The target was the ATP synthase subunit delta from Bacillaceae.

Target sequence: MSKANVAKRYAEALFQIGKEKETLDHLEPELLTVKEVFESNDAFLKYLQHPQVELEKKKQLLRTAFDGFSSDVLNTLSLLVDRHNQAIVPEVIEHFITLKNELQKVAVATVYTVRELTEEEQVSLKKVFVQRLEVKEVKINQVIDSTVLGGVRIKIGNTVYDGTLKGKLDRLERQIVTAN

Starting nanobody, numbered sequentially along the chain: QVQLVESGGGSVQAGGSLRLSCAASGRTSSILSMAWFRQAPGKERENVAVIFWKVKFTYYAESVKGRFTISRDNAKNTVYLQMNSLKPEDTAVYYCAAKERRKSYGDPPLKYKYWGQGTQVTVSS

Here is the predicted structure of the unmutated complex.
């Protein structure tokens, strides 16, 4: 079984627990914090992977580092350590958030530009895509990409929009207005 | 907006100690982690230590492990760097930096977004 499929299974299990307990909104900020700790440097992961460190000491590190976090988060991390899958923790968290967004009708727009979008540009883009995609919310993930000179690329799911930001917004806005 | 103000720099003889402070103000509830960086003349800026705001985890560069301790005062939104057994190699401008917590999947990738002005530490032999 691939690491991606293993990550999906852990994410699905945690997601079902969060749905049943109505804790999804509580779990997400904790999981994002966990992701950042794992991604901030390799010392944390190296300790968890070290063959000479006893399993219980690895679990104690998790309980100490994330003291006060939900038991569902801590238990998921402990299971991943038990199975020697601590390296996929960031991917598990990404899949969990994808599942949560799908349930809550949130779309993620990845925007590739040479500069950050202004607040006004972000508001306009969100408004257009909320109506076009019939979702409750659009979250913008900005990626600075020097190869997108003066233009913009917007990816939502498998659909890609290229061109100037103003041109894309104008075309999408006209499509929405005429549908009314 | 987060503002960071460093203090506590100065000159000390080798083997001595200094304590740096970094006071954070503004929207500090959004802080995920704070770090100390240093830059010696002609060298690249390097991460010295990291402390997370809501997680009991700290990180130290290998060159300072056992000599430097990062800590925080929850009530004052202040991070400290206790520097013991100082060496001439520790001479640098020390900068405090902060990362914001990611609010959801769609937020931008995290970078050290806020930086202080720096404080000089000089260790003489």
């Amino acid at each position: 079984m691939s690491k991606a499929n293993v990550a999906k299974r852990y994410a699905e299990a945690l997601f079902q627990i969060g749905k049943e307990k109505e804790t999804l909104d509580h779990l997400e900020p904790e999981l994002l914090t966990v992701k950042e700790v794992f991604e901030s440097n390799d010392a944390f992961l190296k300790y968890l992977q070290h063959p000479q460190v006893e399993l219980e000491k690895k679990k104690q590190l998790l309980r100490t580092a994330f003291d006060g976090f939900s038991s569902d988060v801590l238990n998921t991390l402990s299971l991943l350590v038990d199975r020697h899958n601590q390296a996929i923790v960031p991917e598990v968290i990404e899949h969990f958030i994808t599942l949560k967004n799908e349930l809550q009708k949130v779309a993620v727009a990845t925007v590739y530009t040479v500069r950050e979008l202004t607040e006004e540009e972000q508001v306009s883009l969100k408004k257009v895509f909320v109506q076009r995609l019939e979702v409750k919310e659009v979250k913008i993930n900005q990626v600075i990409d020097s190869t997108v000179l003066g233009g913009v690329r917007i990816k939502i799911g498998n659909t890609v929009y290229d061109g100037t930001l103003k041109g894309k917004l104008d075309r999408l806005e006209r499509q929405i207005v005429t549908a009314n | 907006q987060v503002q960071l103000v460093e203090s506590g720099g100065g000159s000390v003889q080798a083997g001595g100690s200094l304590r740096l402070s970094c006071a954070a103000s503004g929207r500090t509830s959004s802080i995920l982690s704070m770090a100390w960086f240093r830059q010696a003349p002609g060298k690249e800026r390097e991460n010295v230590a990291v402390i997370f705001w809501k997680v009991k985890f700290t990180y130290y560069a290998e060159s300072v492990k056992g000599r430097f301790t990062i800590s925080r005062d929850n009530a004052k939104n202040t991070v400290y760097l206790q520097m013991n057994s100082l060496k001439p190699e520790d001479t640098a401008v020390y900068y405090c930096a902060a990362k914001e917590r990611r609010k959801s999947y769609g937020d931008p990738p995290l970078k050290y977004k806020y930086w202080g002005q720096g404080t000089q530490v000089t260790v003489s032999s």

All structures and binding outcomes here are computed predictions, and none comes from an assay.

## Variant 1: K56L, Y105N, D107V

Against the target, K56L, Y105N and D107V made for a worse predicted binder. In the parent sequence, CDR2 residue K56 formed a salt bridge with target D67 and a backbone hydrogen bond with A65. In CDR3, Y105 lay against target I97, while D107 only grazed I140 and N141. Leucine cannot form a salt bridge and asparagine offers little nonpolar surface, but the variant had no reliable pose to confirm either explanation.

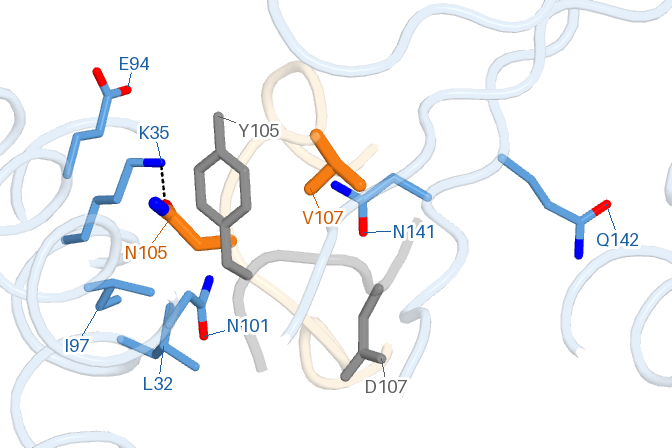
Y105N and D107V near target I97 and N141, with old side chains gray, new ones orange and target residues blue. Dashes in these pictures mark polar contacts in a single prediction; the description keeps to bonds found in a majority of the models.

## Variant 2: V55W, Y59N, K99H

V55W, Y59N and K99H made predicted binding weaker. V55 in CDR2 had nestled among target V37, A65, F66 and F69, Y59 had rested on N41 and A43, and K99 in CDR3 had paired with E36. The new pose was uncertain. Tryptophan may have crowded the hydrophobic site, or the mostly neutral histidine may have lost the salt bridge.

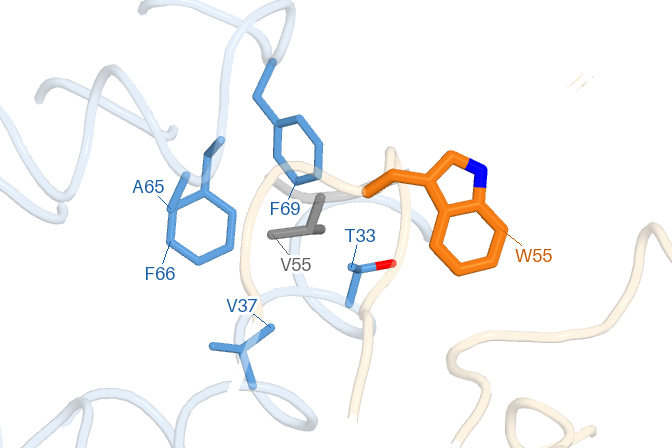
V55W, laid onto the parent's pose, with target V37, A65, F66 and F69.

## Variant 3: L32R, K56M

With L32R and K56M assessed together, the binder was predicted to fall far short of the parent sequence. Its L32, in CDR1, had touched target T33 and E36. Arginine might seem suited to that glutamate, but no dependable pose emerged. Methionine also removed the charge that paired with target D67, so either substitution could have been responsible.

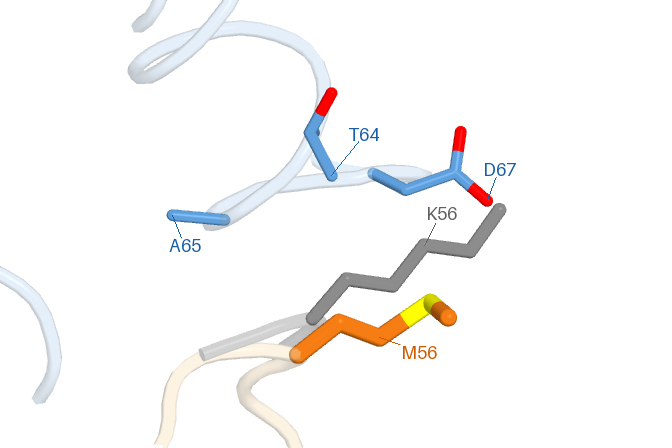
K56M beside target T64, A65 and D67.

## Variant 4: G106V

With G106V, predicted affinity stayed about where it was. The CDR3 glycine had made a backbone hydrogen bond with target N141, whereas valine leaned against that residue in a shifted pose. The binder lost contacts between V55 and target A65 and between S104 and target K139, and its D107 approached the like-charged E94. These changes may have offset the new packing.

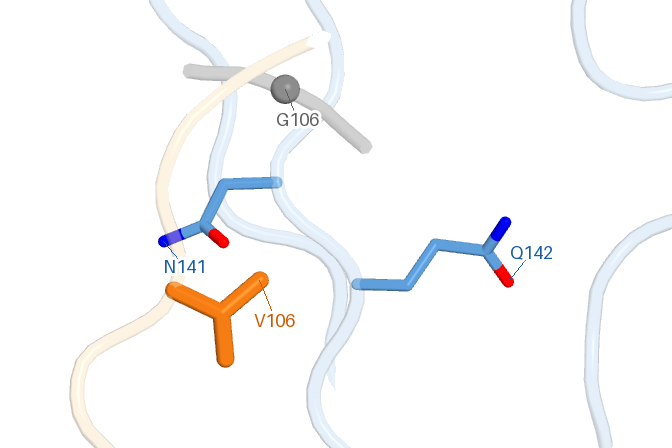
G106V near target N141 and Q142, with the parent laid onto the new pose.

## Variant 5: L32I, Y59R, G106F

The binder was modified through L32I, Y59R and G106F, and its predicted affinity fell. These positions had met target T33 and E36, N41 and A43, and the N141 backbone, respectively. Altered branching, a new charge or a bulky ring could each have disturbed the fit, but the pose was too uncertain to tell.

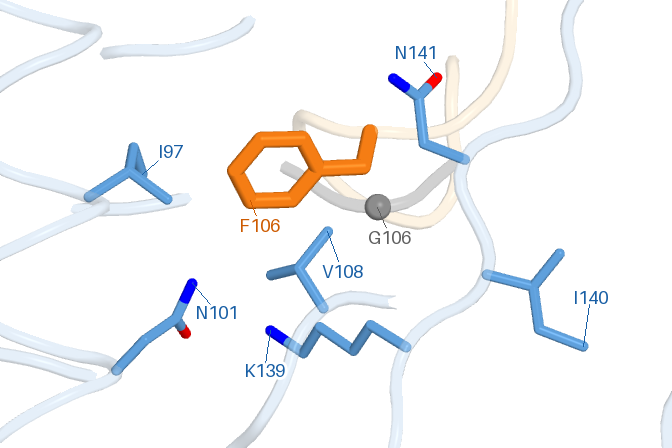
G106F among target I97, V108, K139 and N141.

## Variant 6: F52S

F52S made for a worse predicted binder. The CDR2 phenylalanine had covered target V37, and with serine the binder could not be placed reliably. As a lone substitution, this suggested that V37 needed a large nonpolar partner at position 52.

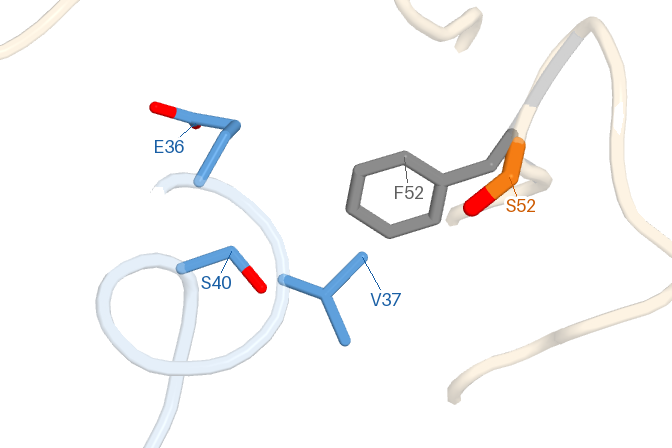
F52S, laid onto the parent's pose, with target E36, V37 and S40.

## Variant 7: G106D

G106D made little difference to predicted binding. Aspartate only brushed target N141, without glycine's backbone hydrogen bond. The binder gained contacts from K56 to target T64 and from F57 to A43, while K56 lost its packing against D67 and S104 against K139. Together with G106V, this suggested that the hydrogen bond was dispensable.

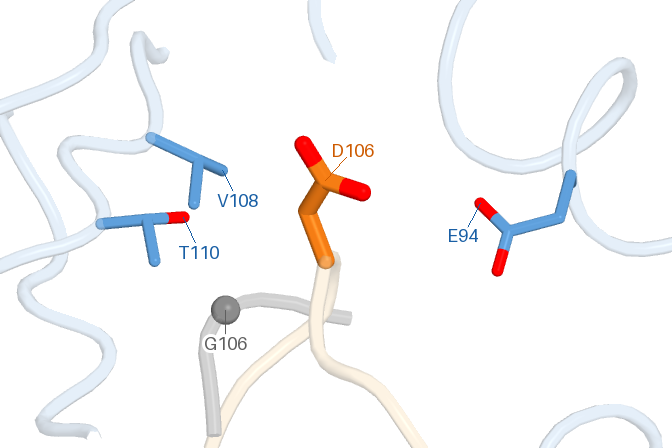
G106D near target E94, V108 and T110, with the parent laid onto the new pose.

## Variant 8: K103P, Y105R

Carrying K103P and Y105R, the binder was predicted to underperform the parent sequence. K103 in CDR3 had scarcely reached the target's L32, while Y105 had covered I97. No trustworthy pose was found. Proline may have constrained the loop, or arginine may have been a poor match for the nonpolar I97.

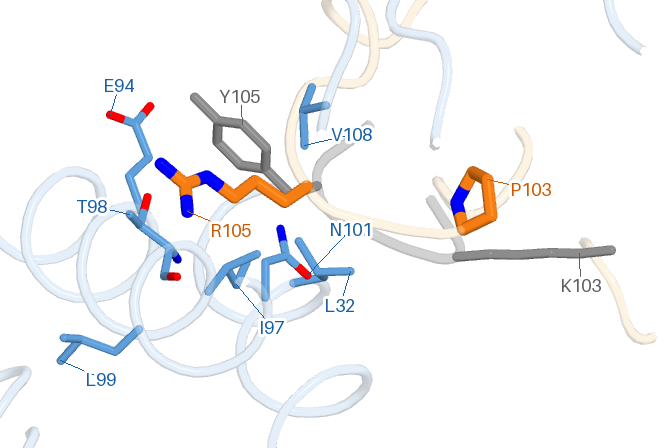
Y105R and K103P, laid onto the parent's pose, with target L32, E94 and I97.

## Variant 9: F57M, G106L

With F57M and G106L, predicted affinity fell. F57 in CDR2 had lain against target F44, and G106 had bonded to the N141 backbone. The variant's placement was unresolved. Since position 106 had tolerated valine and aspartate, losing the ring at 57 was a plausible cause, although leucine was never tested alone.

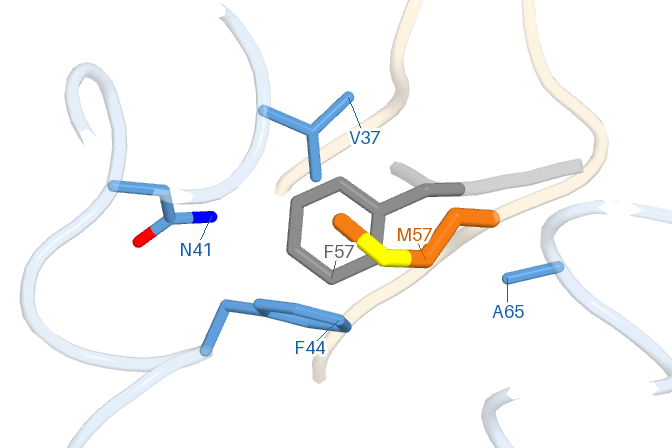
F57M near target V37, N41, F44 and A65.

## Variant 10: L32Y, Y59H, D107G

When L32Y, Y59H and D107G were introduced, predicted affinity held roughly steady. The binder's Y32 kept contact with target E36 but not T33, H59 still rested on N41 and A43, and G107 hardly touched N141. Rings at 32 and 59 apparently preserved enough packing. The parent sequence was still the starting design.

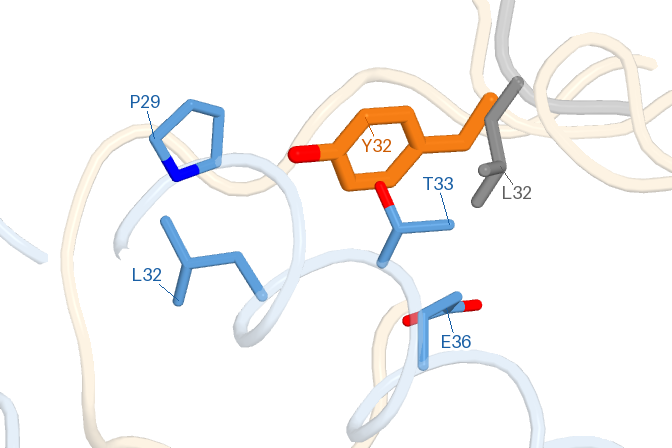
Binder L32Y beside target P29, L32, T33 and E36.

## Variant 11: D107Y

D107Y made for a better predicted binder and was carried forward. Where aspartate had only skimmed the target strand, tyrosine settled against N141. The broad ring probably supplied surface that the short, charged side chain lacked.

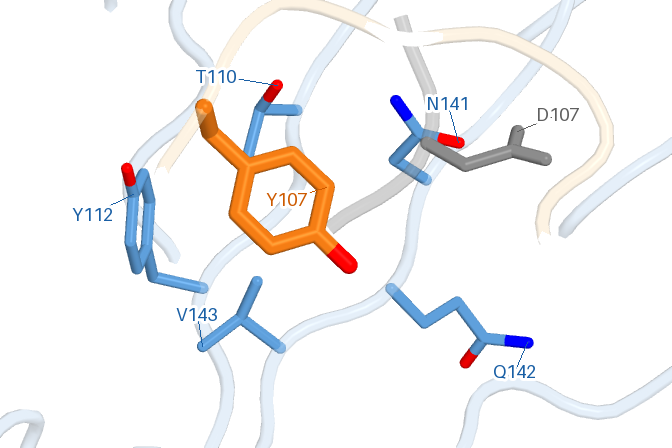
D107Y near target Y112, N141 and V143, with the parent laid onto the new pose.

## Variant 12: L32A, K56S, Y107D

L32A, K56S and Y107D made predicted binding much weaker, with no credible pose. The substitutions shortened the side chain against target E36, removed the charge facing D67 and took the ring away from N141. Reversing D107Y presumably cost something, but each substitution's share was unknown.

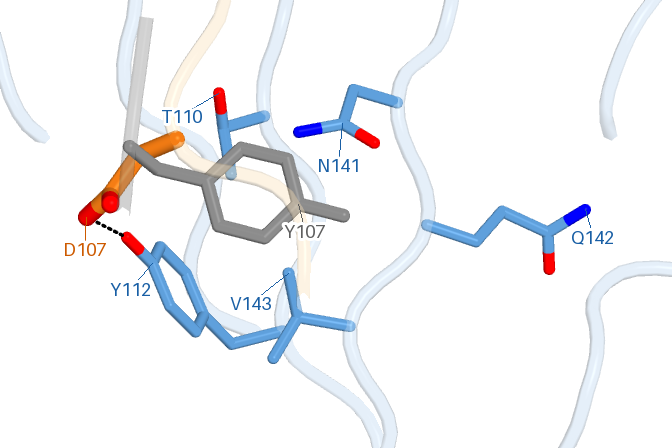
Y107D near target Y112, N141 and V143.

## Variant 13: Y59V, K113E

Assessed with Y59V and K113E, the binder was predicted to trail the parent sequence. Valine kept contact with target N41 but no longer reached A43. K113 in CDR3 had formed a salt bridge with target E116, whereas glutamate found no lasting partner. Binder V55 also traded target V37 for F69, and Y105 gained V108. The lost ring and reversed charge were both plausible causes.

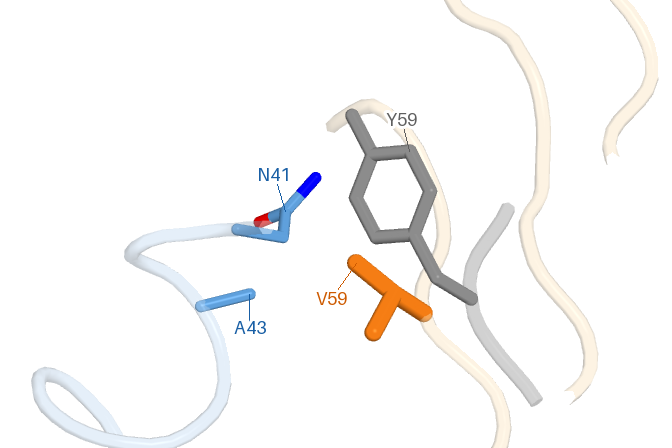
Y59V beside target N41 and A43.

## Variant 14: L32K, Y107I

With L32K and Y107I, predicted affinity fell sharply. The binder's L32 had lain against target E36 and Y107 against N141, and the new pose was unreliable. As with arginine, a positive charge at 32 brought no evident benefit, though the lost ring at 107 confounded the comparison.

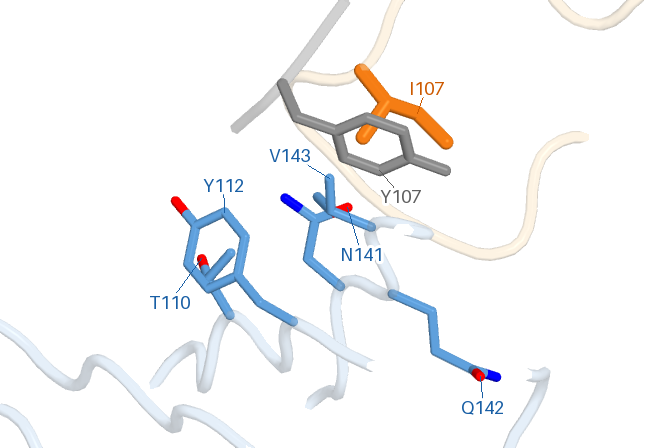
Y107I near target Y112, N141 and V143.

## Variant 15: F57Y, Y105V

The binder was modified through F57Y and Y105V, and its predicted affinity rose. Y57 stayed against target F44 and added a hydrogen bond to its backbone. V105 kept the I97 contact and also met K35 and E94, while binder S104 gained a hydrogen bond to target N101. The compact valine may have seated CDR3 more closely, but neither substitution was isolated. Both entered the parent sequence.

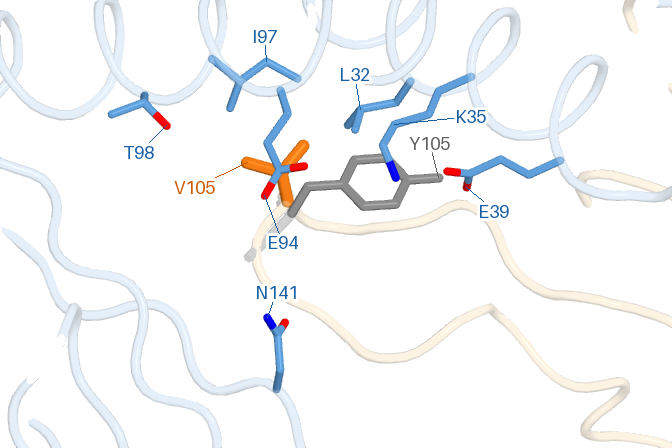
Y105V among target K35, E94 and I97.

## Variant 16: F52W, W53S, Y107F

F52W, W53S and Y107F made for a better predicted binder, and all were kept. The larger W52 extended from target V37 to S40. In CDR2, W53 had made no stable target contact, and serine just grazed T33. F107 gave up the packing against N141 and only brushed Y112. Binder Y57 gained target A65 but lost its hydrogen bond to F44, and R102 was no longer near the like-charged target K35. Wider coverage and less repulsion may have helped, though no single substitution could be credited.

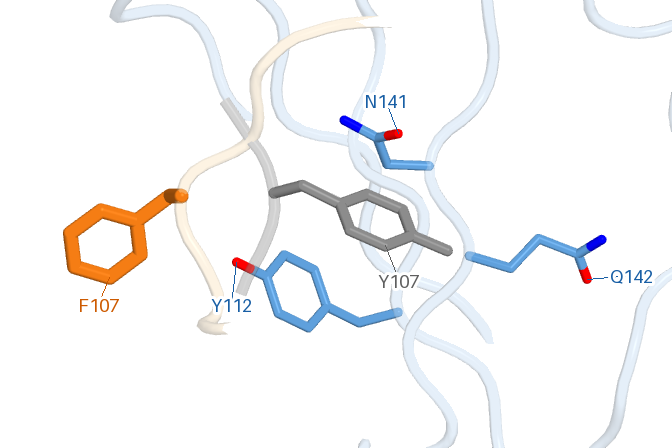
Y107F near target Y112, N141 and Q142.

## The resulting design

Variant 16 was the best overall, with a confidently modelled interface and far better predicted binding than the start. It carried F52W, W53S, F57Y, Y105V and D107F.

Final sequence: QVQLVESGGGSVQAGGSLRLSCAASGRTSSILSMAWFRQAPGKERENVAVIWSKVKYTYYAESVKGRFTISRDNAKNTVYLQMNSLKPEDTAVYYCAAKERRKSVGFPPLKYKYWGQGTQVTVSS

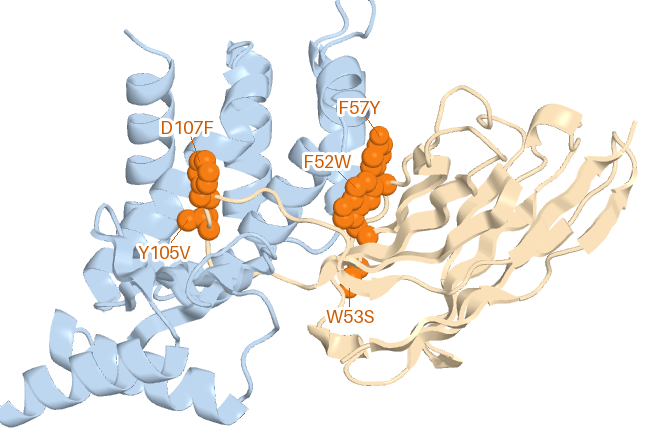
The final complex, with the target pale blue, the binder pale orange and side chains that differ from the start as orange spheres.

## What the target wants

The predictions favored a nonpolar CDR2 face: a large aromatic at 52 over target V37, valine at 55 against V37, A65 and F66, an aromatic at 57 against F44, and a ring at 59 over N41 and A43. In CDR3, they favored a compact hydrophobic residue at 105 against target I97 and an aromatic at 107, although the final contacts did not explain that last preference. Binder L32 and L110 lay against target E36.

Binder K56, K99 and K113 formed modelled salt bridges with target D67, E36 and E116, respectively. Every variant replacing one of these lysines was predicted to bind worse, though always alongside other substitutions.

The predictions argued most directly against serine at 52 and against keeping aspartate at 107, and showed no gain from substituting G106. On evidence from combined substitutions only, they also disfavored alanine or a positive charge at binder position 32, tryptophan at 55, and asparagine or arginine at 105.